The starting design is an 82-residue helical minibinder that sits against a mostly helical patch of a DUF3299 domain-containing protein from Roseobacteraceae. None of these binders was made or tested; structures and binding effects alike are predictions.

Target sequence: MLVLVAQHGAPHAEPLQSTWKDLRKERPAECLAFLEQYLADPDCARQALMARMIAKRIAQCTSGDSSLDGKTITIAGYAHPFELEFNGVKEFLLIPRMPQACRHPPPPLPDQIISVEFPDGLDINLDPVWVTGILRVRTGKTHLAPFSYFLEATSVAPALIPDVPESG

Starting binder: DKKDKKVEELIDNYTDESIDAFMYFFEASAKGKKKDIKEYLKKQDDIKEVIELIAKLLKIADFTPEQRKILLEVLEALLEAQ

A model of the two together, with the target as the first chain:
């Protein structure tokens, strides 16, 4: 009995369980004060306007961690569709907090946003999900947000409340 | 989306130095520190470019009422500091 459970077949590599902090690499020193100004602004309209004015610099300061490229990970977050369709959604953003209109903490930076492709499709609601798949380090932009990561998802499962990273 | 592209294209026509000056004035205006704006202007001569940038943003972008108010406040502060 013991041998059948533990020692049959070669185990496949298990996905690395990751946090949103794991996706955030050490940011360049020249970015710290700049991002602090952006993240600390409590005003929705000011922060949204600032983000439009400095989008290129934000992207330069928040590139993905290249050491994670091609790794299979599992990470919990909230799905946000690109369009108004919420059923059978095959492409969505994954973020560390429930989608909210300009609440504290501040909106996620690009290295705290994953663009997910999930061919099986997901019915999106307000509950968090575990997403498992191959992580790619690639900068991209959508009408919703810029992002620094893609994930080719193989599974999505219900999650309890995910950990919220320090970044806003 | 089309409006975001117009703003991005406009900003690309300005130097990083001009955008840094905008960010400085943006913060000073929001904090009600008009004195800090005058002190900055003595060190920087690019105020005309920032005024032009704000004027163009107000023409080509669809800002919320709140964002538009912020842009006008920065513009007013810059004009008063001259």
């Amino acid at each position: 009995m013991l041998v059948l459970v533990a020692q049959h077949g070669a185990p496949h590599a298990e996905p690395l369980q990751s946090t949103w902090k794991d996706l955030r690499k050490e940011r360049p020193a020249e970015c710290l004060a700049f991002l602090e100004q952006y993240l600390a602004d409590p005003d929705c309209a000011r922060q949204a306007l600032m983000a439009r004015m400095i989008a290129k610099r934000i992207a330069q300061c928040t590139s993905g961690d290249s050491s994670l490229d091609g790794k299979t990970i599992t990470i919990a977050g909230y799905a946000h569709p690109f369009e108004l369709e919420f059923n059978g959604v095959k492409e969505f953003l994954l973020i560390p907090r429930m989608p909210q209109a300009c609440r504290h903490p501040p909106p996620p930076l690009p290295d705290q946003i994953i663009s997910v492709e999930f061919p099986d499709g997901l019915d999106i609601n307000l509950d968090p999900v575990w997403v498992t798949g191959i992580l790619r380090v690639r900068t991209g932009k959508t009408h919703l947000a810029p992002f620094s990561y893609f994930l080719e998802a193989t599974s999505v499962a219900p999650a309890l409340i995910p950990d919220v990273p320090e970044s806003g | 989306d089309k409006k975001d592209k117009k703003v991005e294209e406009l900003i690309d026509n300005y130097t990083d130095e001009s955008i840094d000056a905008f960010m400085y004035f943006f913060e000073a205006s929001a904090k009600g520190k008009k004195k800090d704006i005058k002190e900055y202007l003595k060190k920087q001569d690019d105020i005309k470019e920032v005024i032009e940038l704000i004027a163009k943003l107000l023409k080509i972008a669809d800002f919320t009422p709140e964002q538009r108010k912020i842009l006008l406040e920065v513009l007013e502060a810059l004009l008063e500091a001259q």

The binder's Ile11, Phe22, Leu53 and Leu57 gather around target Met53, while its Phe26, Phe63, Gln67, Ile70 and Leu71 cover target Leu49. Around this largely nonpolar centre, binder Asp4, Glu8, Asp12 and Asp20 form salt bridges with target Arg52, Lys141, Lys56 and Arg57, respectively. Each variant is built on the best design so far, the baseline, and compared with it.

I11Y/M23N/F63Q is a far poorer predicted binder. The old side chains all made nonpolar contacts: Ile11 with target Met53, Met23 with target Met50 and Ile54, and Phe63 with target Leu49. The variant has no reliable placement. Added polarity is a plausible cause, though no single edit can be blamed.

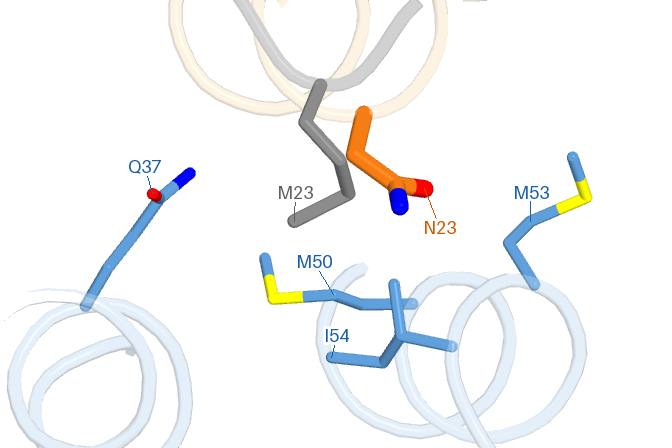
M23N, laid onto the baseline pose near target Gln37, Met50, Met53 and Ile54, with the old side chain gray, the new one orange and target residues blue. The close-ups each come from a single predicted structure, whose polar contacts are dashed; the text follows the consensus of the predictions, so the two can differ.

L57F brings a large predicted loss. Leu57, on the binder's fourth helix, rests against target Met53, and with phenylalanine there the complex cannot be modelled with confidence. The ring is probably too bulky for a space shared with several other side chains.

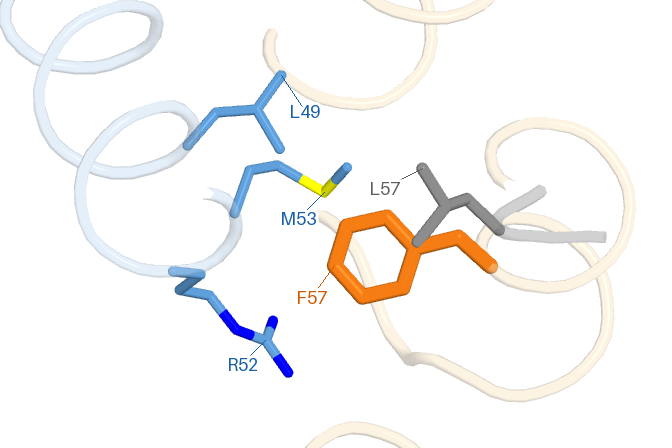
L57F beside target Leu49, Arg52 and Met53.

With V7Q/E27Y/L53W, the modelled interaction gets much weaker. Originally Val7 grazes target Arg52, Glu27 lies against target Gln37, and binder Leu53 meets target Met53. Tryptophan may crowd that methionine, but with three edits and no dependable pose this is a guess.

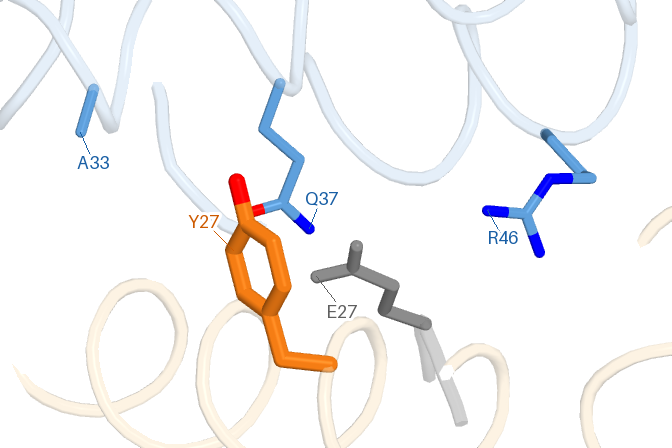
E27Y, laid onto the baseline pose near target Ala33, Gln37 and Arg46.

I19L/M23I/Q67E gives a predicted gain and becomes the baseline. On the second helix, Leu19 settles against target Arg57, where Ile19 only brushed target Met53 and Ile54. Ile23 keeps the packing on target Met50 and Ile54 but releases Gln37. On the fifth helix, Glu67 trades contact with target Ala45 and Leu49 for a salt bridge to Arg52. Binder Glu27 also pairs with target Arg46, although it nears the like-charged Asp41. Packing, charge pairing or both could account for the gain.

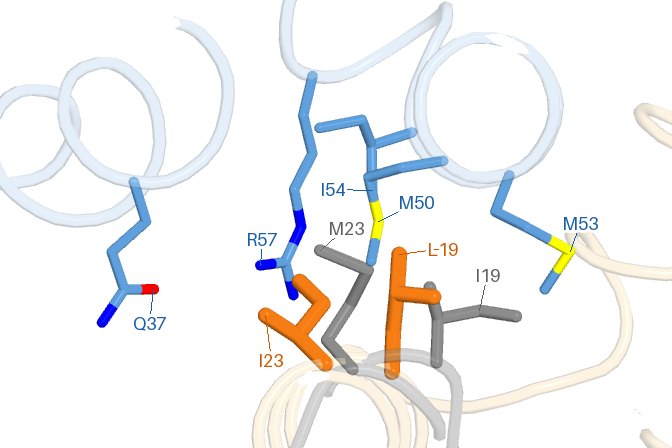
M23I and I19L with target Gln37, Met50, Met53, Ile54 and Arg57.

Y14L/E27K/V50M leaves predicted binding about level and is not kept. In a loop where Tyr14 had no steady contact, Leu14 gains a backbone hydrogen bond to target Arg57, but binder Asp16 and Asp20 lose their links to that arginine. Lys27 gives up the bridge to target Arg46 and lies against Asp41, while binder position 50 stays off the interface. Gains and losses may cancel.

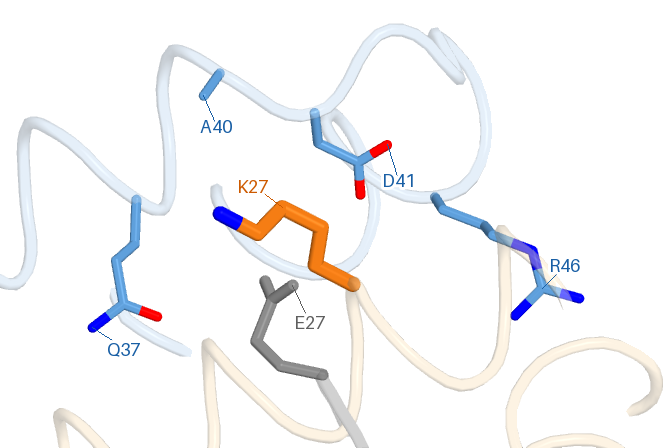
E27K among target Gln37, Ala40, Asp41 and Arg46.

For I23S/I70W, the predicted effect is strongly negative. Ile23 covered target Met50 and Ile54, and Ile70 fitted against target Ala45, Arg46 and Leu49. No trustworthy pose remains, perhaps because serine removes nonpolar surface at one site while tryptophan overfills the other.

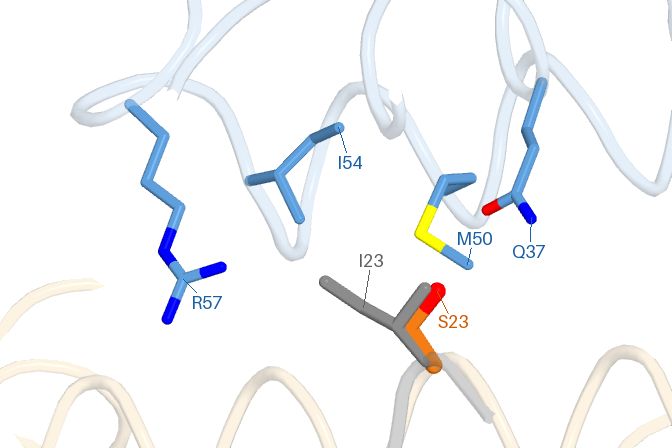
I23S, laid onto the baseline pose near target Gln37, Met50, Ile54 and Arg57.

I11M makes a poorer predicted binder. Either side chain reaches target Met53 from the first helix, so the local contact explains little. Elsewhere, despite some new packing, binder Leu19 leaves target Arg57, and binder Phe26 and Glu27 lose polar links to target Arg46. The stiffer, branched isoleucine may seat the helices better.

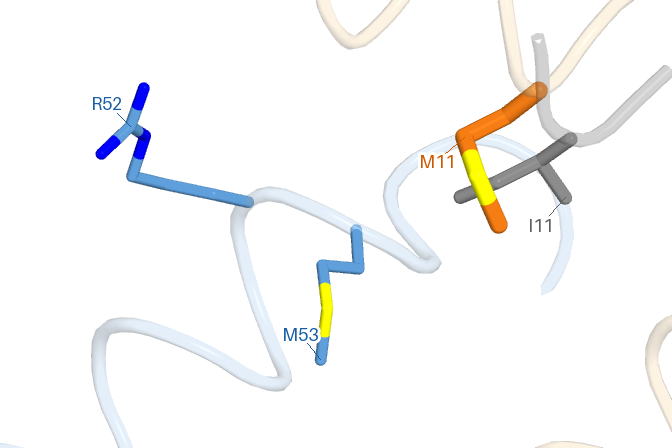
I11M next to target Arg52 and Met53.

E27K alone produces a large predicted loss. It removes the close approach of like charges at target Asp41, but also replaces the partner of target Arg46 with a positive charge, and the pose becomes uncertain. The same edit was tolerated alongside Y14L/V50M, so its cost appears to depend on context.

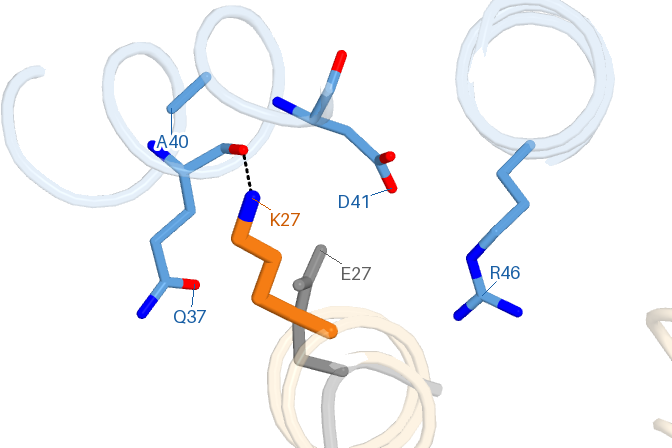
E27K with target Gln37, Ala40, Asp41 and Arg46.

With Y14L/S29H, the modelled interaction gets stronger, and both edits are carried forward. Neither position had a steady partner before. Now Leu14 makes a backbone hydrogen bond to target Lys56, and His29, on the second helix, hydrogen-bonds to target Arg46. Binder Asp4 and Asp12 lose their salt bridges, and Ile23 exchanges target Met50 for Phe34. Histidine reaches farther than serine, and leucine may let the loop settle differently, but their contributions cannot be separated.

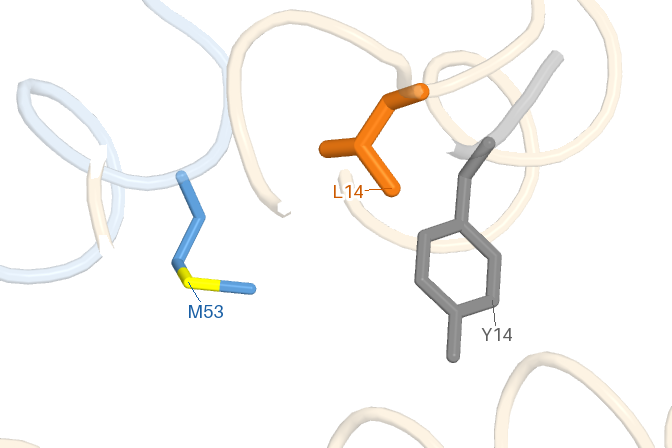
Y14L near target Met53, with the old binder laid onto the new pose.

E8K/F63Y/L71A is a much poorer predicted binder. Phe63 and Leu71 both covered target Leu49. The binder now docks differently, with Tyr63 on target Met53, Ala71 out of contact, and the previously free position 8 reaching target Asp41 and Met50. Disturbing the cover over Leu49 may be what unseats it.

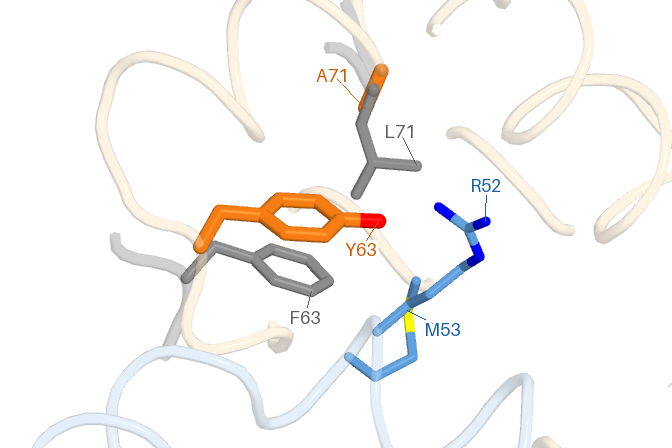
F63Y and L71A near target Arg52 and Met53, with the old binder laid onto the new pose.

V7I/L19H makes no appreciable predicted difference, so the baseline stands. Ile7 skims target Arg52 as valine did, and His19 lies against target Ile54, Lys56 and Arg57 as leucine did. This partly polar edge seems to accept either side chain at binder position 19.

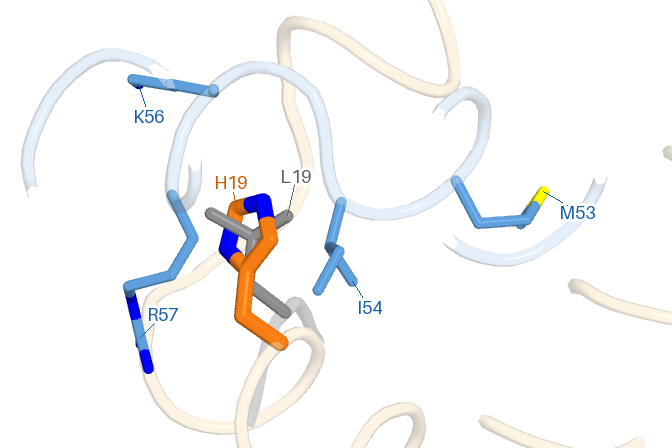
L19H with target Met53, Ile54, Lys56 and Arg57.

F22L has a positive predicted effect and joins the baseline. From the second helix, Phe22 packed against target Met53, whereas Leu22 reaches Ile54 as well. Binder Phe26 adds packing on target Arg46, binder Leu71 on target Met53, and binder Asp62 gains a backbone hydrogen bond to target Arg52. The smaller side chain probably lets the surfaces fit more closely.

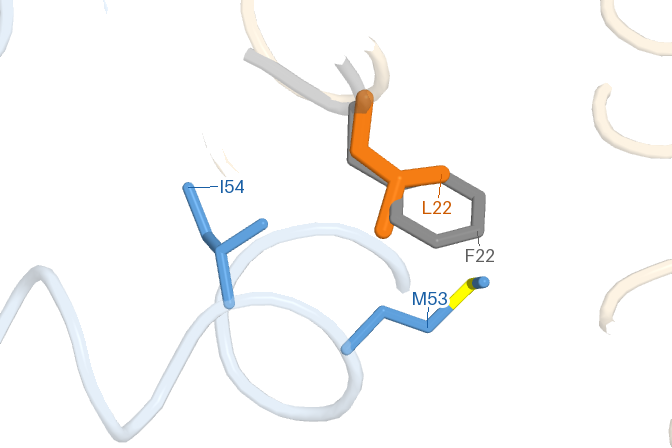
F22L against target Met53 and Ile54.

D16S leaves the modelled interaction essentially unchanged and is not adopted. On the second helix, serine keeps the backbone hydrogen bond to target Arg57 and replaces the salt bridge with another hydrogen bond. A neutral polar partner appears sufficient here.

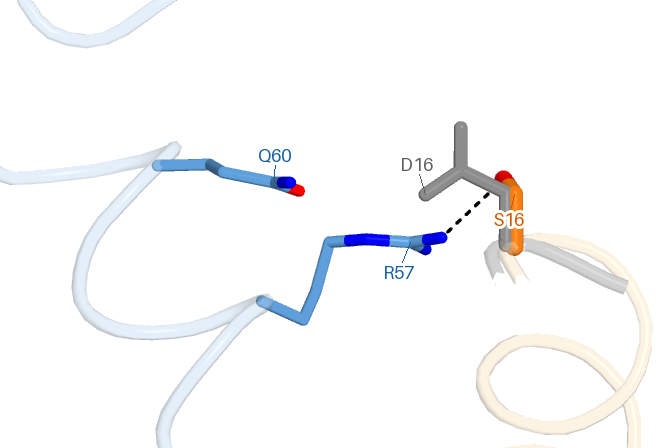
D16S near target Arg57 and Gln60.

D1S/E8K/I11M results in a predicted loss. Binder positions 1 and 8 have no steady target contact before or after, while Met11 keeps target Met53 but drops Arg52. Binder Asp4 regains its salt bridge, yet Leu14 and Asp16 lose their bonds to target Lys56 and Arg57. I11M is the likeliest cause, given its earlier result alone.

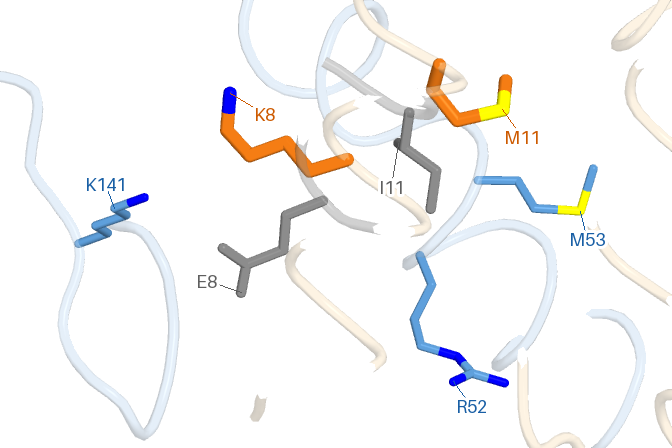
I11M and E8K with target Arg52, Met53 and Lys141.

With E8I/I11F/E27K, the modelled interaction gets far weaker. Ile8 gains packing on target Arg52, Phe11 retains target Arg52 and Met53, and Lys27 hydrogen-bonds to target Gln37, which Glu27 only grazed. However, binder Leu14 loses its bond to target Lys56, and binder Leu19 slides from target Ile54 and Lys56 onto Met53. The larger ring may displace this stretch. Glu27 has no salt bridge in this baseline, so breaking one cannot be the explanation.

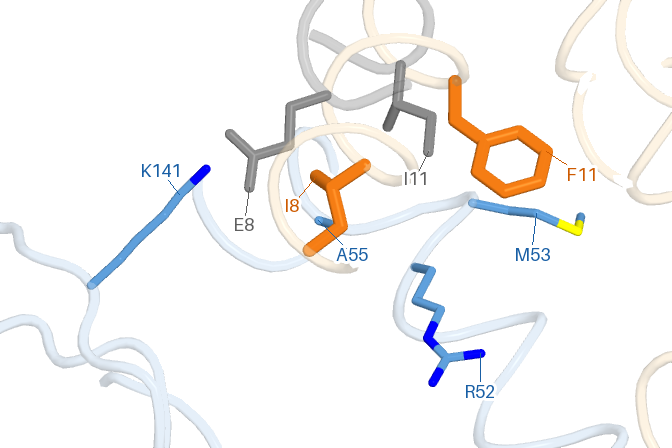
I11F and E8I with target Arg52, Met53, Ala55 and Lys141.

The predicted effect of L22F/I54R/L57K is strongly negative. Binder Leu22 and Leu57 pressed on target Met53, with binder Ile54 just touching it, and the variant finds no convincing pose. Besides undoing F22L, it brings two positive charges toward a nonpolar centre, where burying them is probably costly.

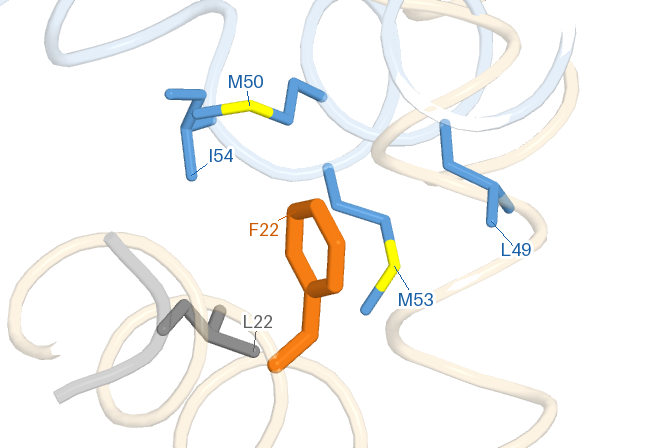
L22F, laid onto the baseline pose near target Leu49, Met50, Met53 and Ile54.

A61E is about neutral for predicted binding and is not kept. Ala61, in a binder loop, lightly touched target Arg52, while Glu61 finds no steady partner. Binder Glu8 gains a bridge to that arginine as Asp62 loses its hydrogen bond to it, possibly an even trade.

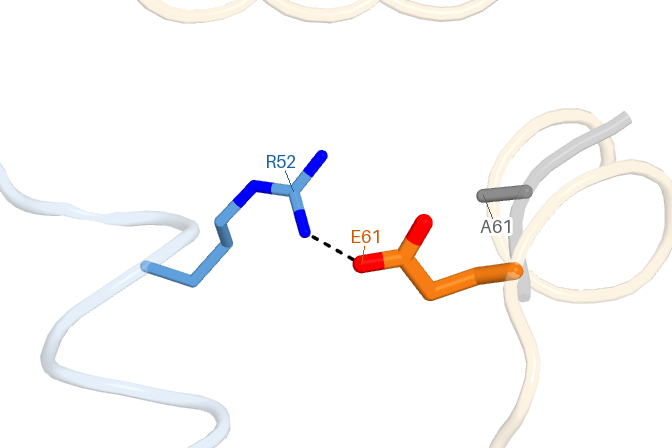
A61E near target Arg52.

The best design overall carries Y14L/I19L/F22L/M23I/S29H/Q67E. It is a far better predicted binder than the start, and its interface is modelled with confidence.

Final binder: DKKDKKVEELIDNLTDESLDALIYFFEAHAKGKKKDIKEYLKKQDDIKEVIELIAKLLKIADFTPEERKILLEVLEALLEAQ

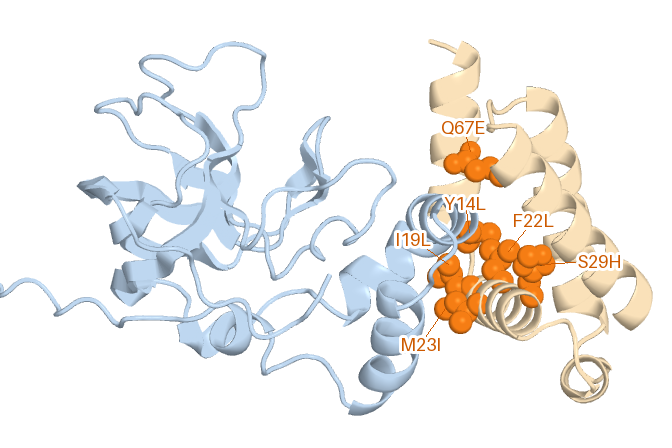
The final complex, with the target pale blue, the binder pale orange and side chains that differ from the start as orange spheres.

For this target, the predictions favor a closely fitted nonpolar cover over Leu49, Met53 and Ile54. Binder Ile11, Leu22, Ile23 and Leu57 supply medium-sized aliphatic side chains around the latter two, while Phe26, Phe63, Ile70 and Leu71 enclose target Leu49. Single edits give the clearest preferences: leucine over phenylalanine at binder positions 22 and 57, and isoleucine over methionine at 11.

At the positively charged rim, the predictions favor acidic or hydrogen-bonding partners. Binder Asp16 and Asp20 meet target Arg57, His29 meets target Arg46, and Leu14 and Asp62 make backbone hydrogen bonds to target Lys56 and Arg52. There is latitude here, since serine at binder position 16 and histidine at 19 are tolerated, and Glu67 ends up packing on target Ala45 and Leu49 without its salt bridge. Lysine at binder position 27 is risky. Judging mostly from combined edits, the models also argue against adding bulky rings or charges to the centre, or replacing its nonpolar side chains with small or polar ones.